The target was a phage-associated protein from Pseudomonadota.

Target sequence: MPSSVDVAKFFLAQSNEEAGDLVSNLKLQKLVYYAQGFHLAVYDQPLFDDVIEAWTHGPVVPTVYHHYKAYGSGSIPAPADFNLEVFRPEQVELLNEVQQIYGQYSAWRLREMTHEEAPWRDHFKAGEMSREIPAESMQRFFKTLVN

Starting minibinder: MKLTKEEQEKIVKIVDEYLSEKQSKDQLDFYIDALEELFEEEDEEVTLKILVKFNADFFEDDEGLADLVKELASEVFENVSDEEVEELIKEVRQ

Predicted structure:
Amino acid sequence: MPSSVDVAKFFLAQSNEEAGDLVSNLKLQKLVYYAQGFHLAVYDQPLFDDVIEAWTHGPVVPTVYHHYKAYGSGSIPAPADFNLEVFRPEQVELLNEVQQIYGQYSAWRLREMTHEEAPWRDHFKAGEMSREIPAESMQRFFKTLVN
Amino acid sequence: MKLTKEEQEKIVKIVDEYLSEKQSKDQLDFYIDALEELFEEEDEEVTLKILVKFNADFFEDDEGLADLVKELASEVFENVSDEEVEELIKEVRQ
């Protein structure tokens, strides 16, 4: 089973500076979140076991956040130590589709999309400590997108 | 027109002051990172509207939000009247 950081590295490995595919921590959180949501919807199993929380700017995987927080608002470079072998072929296909569909949006646009969707909307509470977004809530929502 | 670096720093200081007790340090740091990314993508007028929208989530009433927005207007966003502040808040709360 891949970790949430393995999934983050997948998306970072797809970055291409010449094409302008630079990934901030904000964008990375959204891509990892969407990967988990679609994996739950398609395979009825989580892609990774790390928790996802509802933060002000949308869903965040705290493990991934802390791993990359030193980059602040800046672009995160492609990883030198990425290992594609942690993924099954069908997971790679799913991750490529998530990148193709959601990678085209800015971090800010992805953030706004998550604010309009039940998993974040139902579990965010301003002025309180972060709340976990249940996998059940994610699966229920993402199944409506895959039909 | 994009915000100058000095203007961006004023916004971050004001937001930090108003929100430091409303969320964890990690959440606030991430919020500020997201604002810095926004400054690179949007012009001044769009940035003000987004700042009102983002910060509305932290205030249960309009008085606190209005205080924040009026300080932003006086320190950074020139020519924004108190009436315009009230209109922006009303639009976000709809």
């Amino acid at each position: 089973m891949p970790s949430s950081v393995d999934v983050a590295k997948f998306f970072l490995a797809q970055s291409n500076e010449e094409a302008g595919d630079l990934v901030s921590n904000l964008k990375l959180q959204k891509l990892v979140y969407y990967a988990q949501g679609f994996h739950l919807a398609v395979y009825d199993q989580p892609l990774f076991d790390d928790v996802i929380e509802a933060w002000t700017h949308g869903p965040v995987v705290p493990t991934v956040y802390h791993h990359y927080k030193a980059y602040g608002s800046g672009s995160i470079p492609a990883p030198a130590d990425f290992n594609l072998e942690v993924f099954r072929p069908e997971q790679v296909e799913l991750l490529n589709e998530v990148q193709q569909i959601y990678g085209q949006y800015s971090a800010w646009r992805l953030r706004e999309m998550t604010h309009e969707e039940a998993p974040w909307r139902d579990h965010f509470k301003a002025g309180e400590m972060s709340r976990e977004i249940p996998a059940e809530s994610m699966q229920r929502f993402f199944k409506t997108l895959v039909n | 027109m994009k915000l100058t670096k000095e203007e961006q720093e004023k916004i971050v200081k004001i937001v930090d002051e108003y929100l430091s007790e409303k969320q964890s340090k990690d959440q606030l740091d991430f919020y500020i990172d997201a604002l810095e990314e926004l400054f690179e993508e949007e012009d001044e007028e769009v940035t003000l509207k987004i700042l009102v929208k983002f910060n509305a989530d932290f205030f249960e009433d309009d008085e606190g939000l209005a205080d924040l927005v009026k300080e932003l207007a006086s320190e950074v966003f020139e020519n924004v009247s108190d009436e315009e502040v009230e209109e922006l808040i009303k639009e976000v709360r709809q």

All structures and binding effects here were computed, and none was tested experimentally.

## Mutant 1

With F30Q+E37W+E41N+D57S in place, predicted binding fell. On binder helix 2, F30 had nestled among target N25, L26, Q29, W55, V60 and Y65, and E37 had hydrogen-bonded to target S24. Binder E41 and D57 had made only glancing contact. The mutant could not be placed reliably, so losing the ring or the hydrogen bond was only a plausible cause. The starting design remained the current lead.

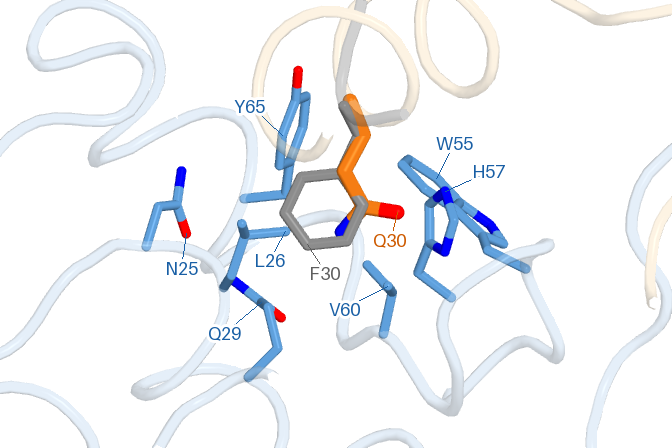
F30Q, with the old side chain in gray, the new one in orange and target residues, including L26, W55 and Y65, in blue. These views use one predicted model apiece and draw its polar contacts as dashes; the text goes by what most predictions agree on, which may be fewer bonds.

## Mutant 2

Our model estimated that K53H left binding about the same. On binder helix 3, K53 had formed a salt bridge with target E112, whereas the shorter histidine found no lasting partner. The bridge apparently contributed little, and the mutation was not kept.

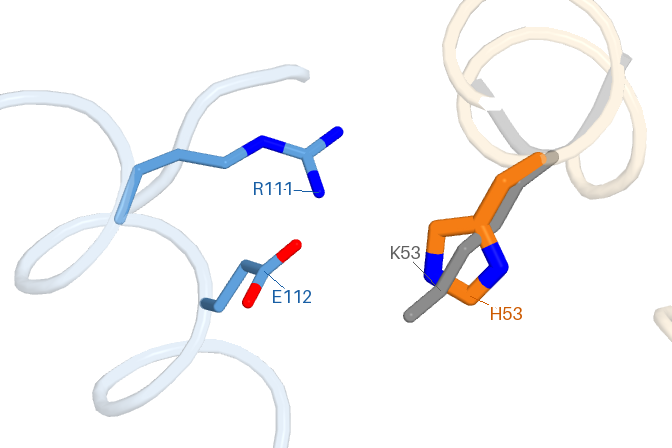
K53H beside target R111 and E112.

## Mutant 3

F30D+A34L+E36A+L38I had lower predicted affinity than the current lead and was dropped. Binder D30 retained only target W55 and Y65 from the ring's partners, and A36 lost the hydrogen bond to target S73. Binder L34 reached target L26 and W108 as well as H57, while I38 stayed against W108. Placing a small, charged side chain in a largely hydrophobic pocket probably outweighed the gains, though that mutation was not isolated.

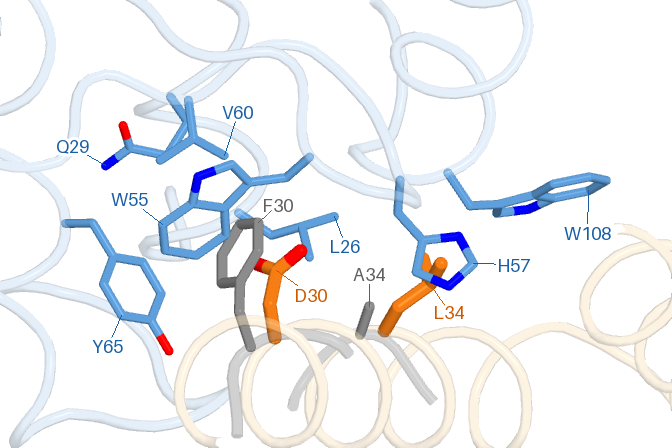
F30D and A34L among target L26, W55, H57, Y65 and W108.

## Mutant 4

Against the current lead, D26T+Q27N+D29F+K53R was predicted to lose heavily on binding. On binder helix 2, D26 had hydrogen-bonded to target H66 and, through its backbone, to Y65. Both D26 and Q27 had rested against target W55. Shortening Q27, removing the charge at 26 or adding bulk at 29 could have disturbed this patch, but no credible complex emerged to distinguish these causes.

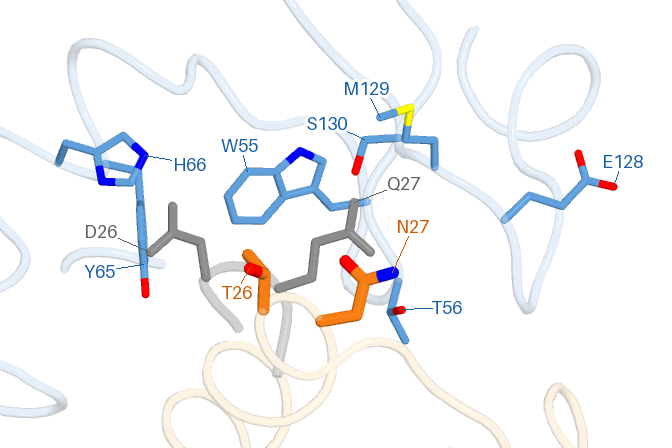
D26T and Q27N near target W55, T56, Y65 and H66.

## Mutant 5

Checked in silico, D26W+D57I looked like a major downgrade, with no dependable binding orientation. Binder D57 had only skimmed target H115, F124 and A126. Suspicion therefore fell on D26W, which replaced a small, hydrogen-bonding acid with a bulky ring.

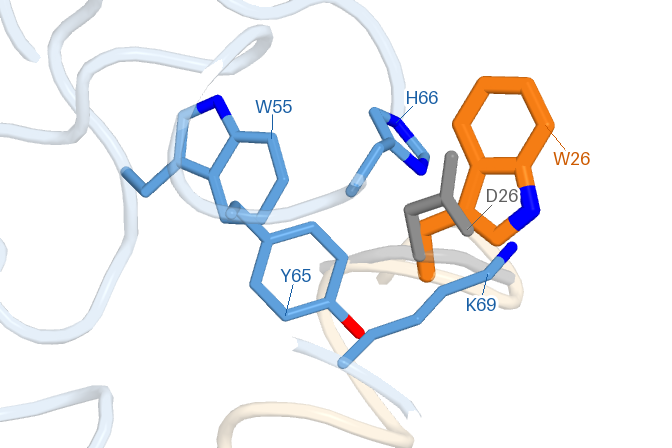
D26W beside target W55, Y65, H66 and K69.

## Mutant 6

With D57W in place, computed binding stayed level. The tryptophan on binder helix 3 lay against target W120 and F124, where aspartate had hardly engaged. This position evidently tolerated a large hydrophobic group, but the added packing brought no clear benefit, and the current lead stood.

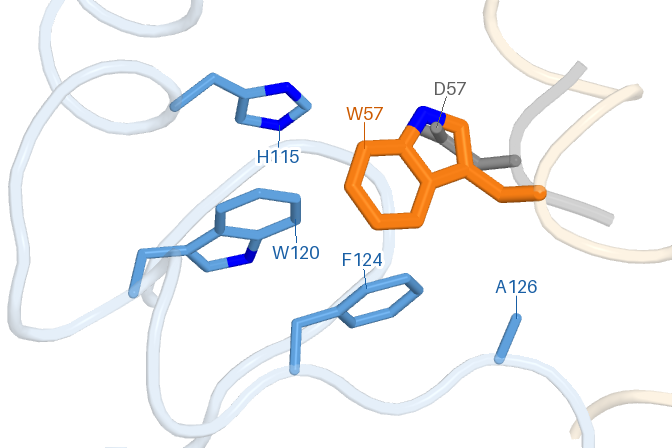
D57W near target H115, W120, F124 and A126.

## Mutant 7

Our model estimated that Y31K+E36D sharply diminished binding. On binder helix 2, Y31 had leaned on target T56 and H57, and E36 had hydrogen-bonded to target S73. Lysine's charge may have been unwelcome, or aspartate too short to reach. The mutant's placement was too uncertain to tell.

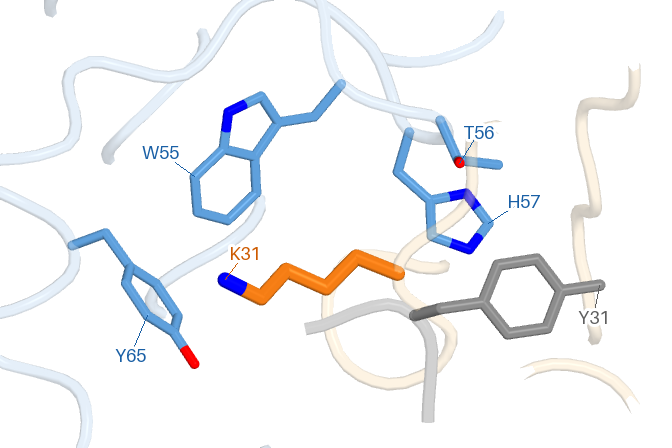
Y31K laid onto the earlier design's pose, near target W55, T56, H57 and Y65.

## Mutant 8

For A34E+E41L, predicted affinity was far lower than the current lead's, and no convincing complex formed. Binder A34 had sat against target H57, while loop residue E41 had only brushed target S106 and W108. A long, charged side chain at 34 may have fitted poorly, although E41L could have contributed.

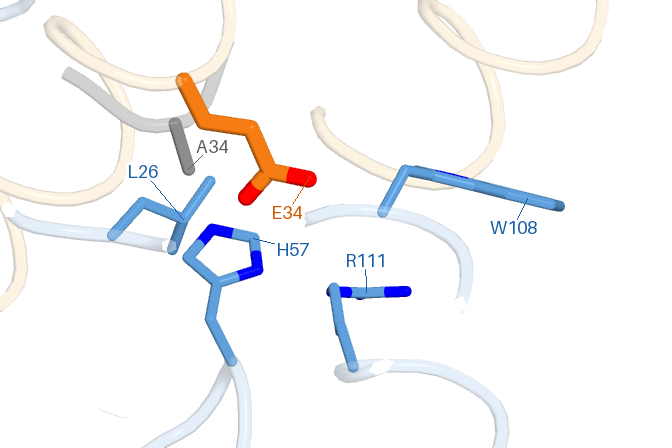
A34E among target L26, H57, W108 and R111.

## Mutant 9

Against the current lead, Q27H+F54A likely won on predicted binding. Binder H27 kept glutamine's contact with target W55, added M129 and hydrogen-bonded to S130. On helix 3, A54 retained target W108 but gave up H57 and R111, and binder D57 now formed a salt bridge with R111. Hydrogen bonds from binder Q23 and D26 to target T56 and H66, respectively, disappeared. Either histidine's added contacts or the room freed at 54 could explain the gain. Both mutations were carried forward.

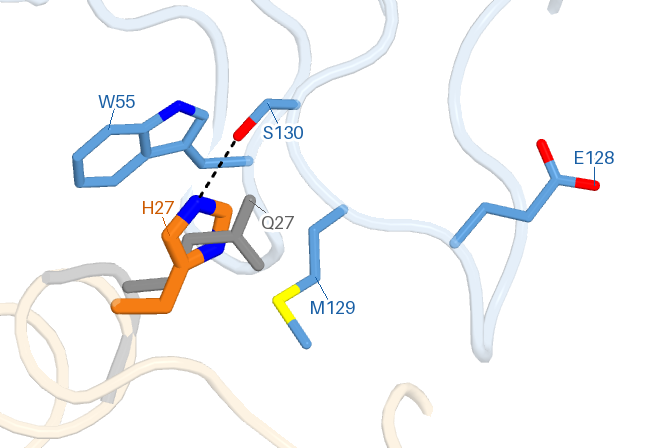
Q27H beside target W55, E128, M129 and S130.

## Mutant 10

Checked in silico, Y31S looked like an upgrade and was kept. Binder Y31 had lain against target H57, whereas serine scarcely reached T56 or H57. Nearby, binder H27 traded its hydrogen bond with target S130 for one with W55, and binder D26 and F30 gained contact with target H66 and N25, respectively. Removing bulk may have let helix 2 settle better, but the contacts offered no firm explanation.

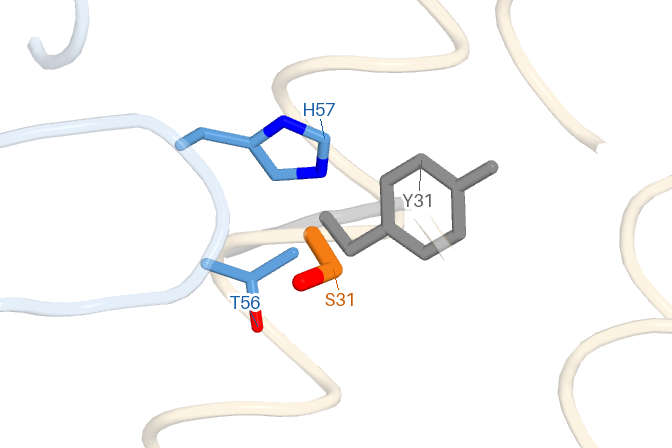
Y31S next to target T56 and H57.

## Mutant 11

With D16Y+F30Y+F58N in place, modeled binding rose. Binder Y30 preserved most of phenylalanine's packing and added a hydrogen bond to target K30, suggesting that the pocket suited a ring with a polar tip. Binder N58 hydrogen-bonded to target T56, replacing F58's contacts with A126 and M129. Position 16, on helix 1, had no steady contact before or after. All three mutations entered the current lead, with their separate contributions unresolved.

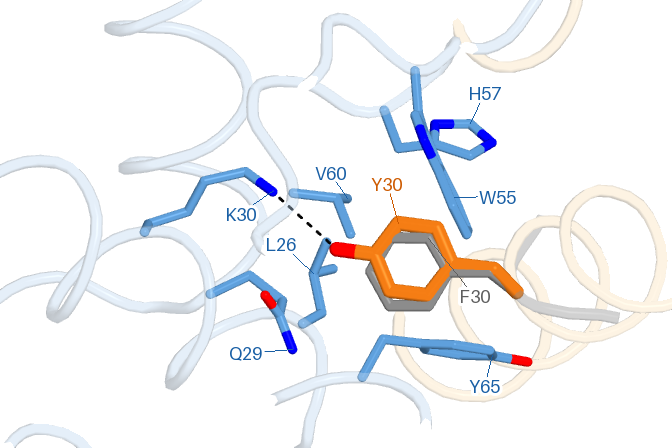
F30Y among target L26, Q29, K30, W55, V60 and Y65.

## Mutant 12

Our model estimated that D26K+E37Y+D57A+E60K greatly weakened binding, leaving no trustworthy arrangement. In the current lead, binder D26 and D57 formed salt bridges with target K69 and R111, respectively. Binder E37 hydrogen-bonded to target S24, and E60 touched target A126. Removing these acids together probably spoiled the polar pairing, and K26 may also have repelled target K69.

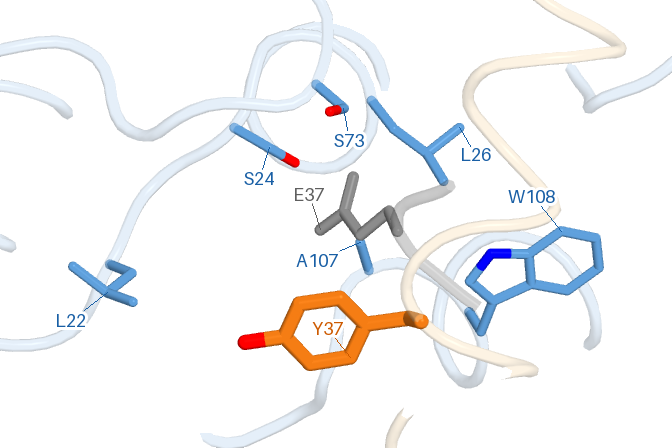
E37Y laid onto the earlier design's pose, near target S24, L26, S73 and W108.

## Mutant 13

E41F+N58H had predicted affinity similar to the current lead's and was not adopted. Binder E41 had by now formed hydrogen bonds to target S106 and the backbone of A107 and W108, whereas phenylalanine made no lasting contact. Binder H58 kept the hydrogen bond to target T56 and added one to H57. The loss and gain may have canceled.

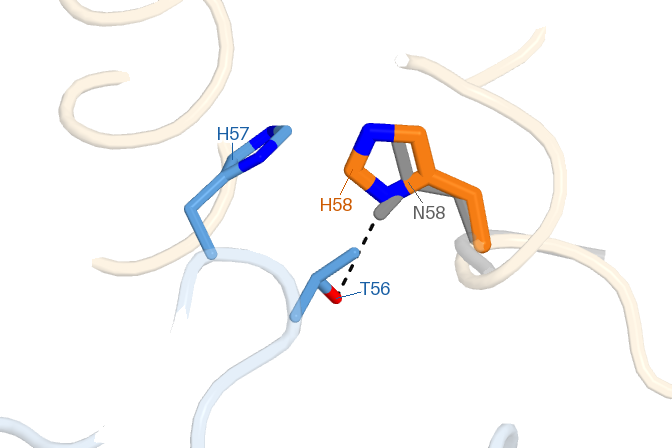
N58H beside target T56 and H57.

## Mutant 14

Against the current lead, Q23L+K49L+D57G+E60S was expected to win on binding. Binder G57 gave up aspartate's contacts with target R111, H115 and F124 but made a backbone-to-backbone hydrogen bond with target G127, perhaps because glycine allowed a closer approach. Binder L23 touched target M129 as glutamine had, S60 loosened the contact with target A126, and position 49 remained unengaged. No single mutation could be credited, and all four were kept.

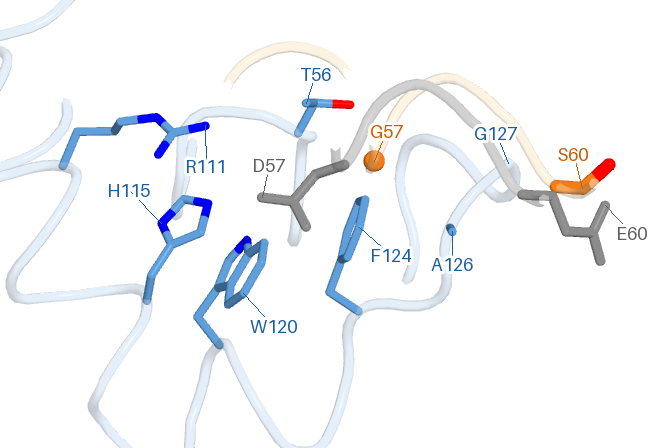
D57G and E60S near target R111, H115, F124, A126 and G127.

## Mutant 15

Checked in silico, E37I looked like a severe downgrade and was discarded. Binder E37 had hydrogen-bonded to target S24 while lying against L26. With isoleucine, no reliable complex emerged. This lone mutation suggested that the site needed glutamate's reach and polar end, consistent with the losses in mutants carrying E37W or E37Y.

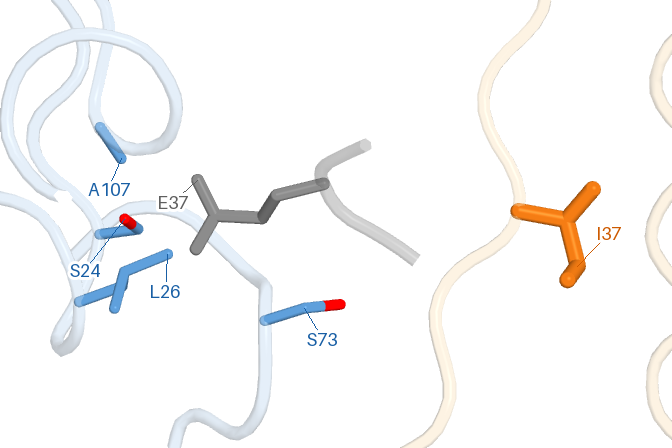
E37I laid onto the earlier design's pose, near target S24, L26, S73 and A107.

## Final design

Mutant 14 was the best overall, with a confidently modeled interface and far better predicted binding than the start. It carried D16Y+Q23L+Q27H+F30Y+Y31S+K49L+F54A+D57G+F58N+E60S.

Final sequence: MKLTKEEQEKIVKIVYEYLSEKLSKDHLDYSIDALEELFEEEDEEVTLLILVKANAGNFSDDEGLADLVKELASEVFENVSDEEVEELIKEVRQ

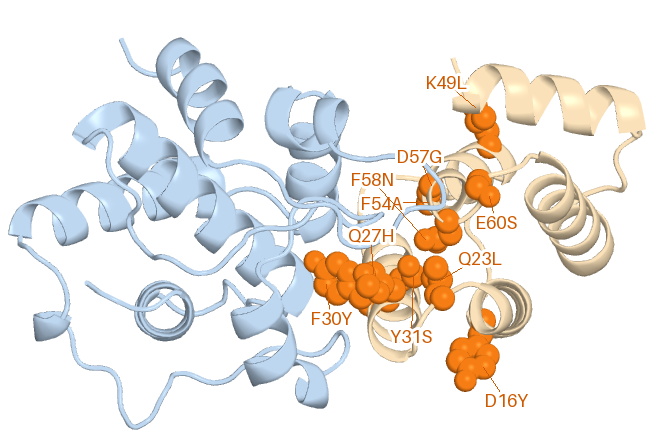
The final complex, with the target in pale blue, the binder in pale orange and side chains that differ from the start as orange spheres.

## What the predictions favored

Binder helix 2 carried most of the interface. The predictions favored an aromatic residue at 30 against target L26, W55, V60 and Y65, with tyrosine also reaching K30. Around it they favored binder D26 near target H66 and K69, H27 against target W55 and M129, E36 at target S73, and especially E37 at target S24. Small side chains suited binder positions 31 and 34, while L38 and E41 covered target W108. On helix 3, the preferred designs had small residues at 54 and 57 and a hydrogen-bonding group at 58, though each arrived alongside other mutations.

The clearest thing to avoid was a hydrophobic replacement for binder E37. Evidence from combined mutations also argued against replacing D26, removing the ring at 30, or putting lysine at 31 or glutamate at 34.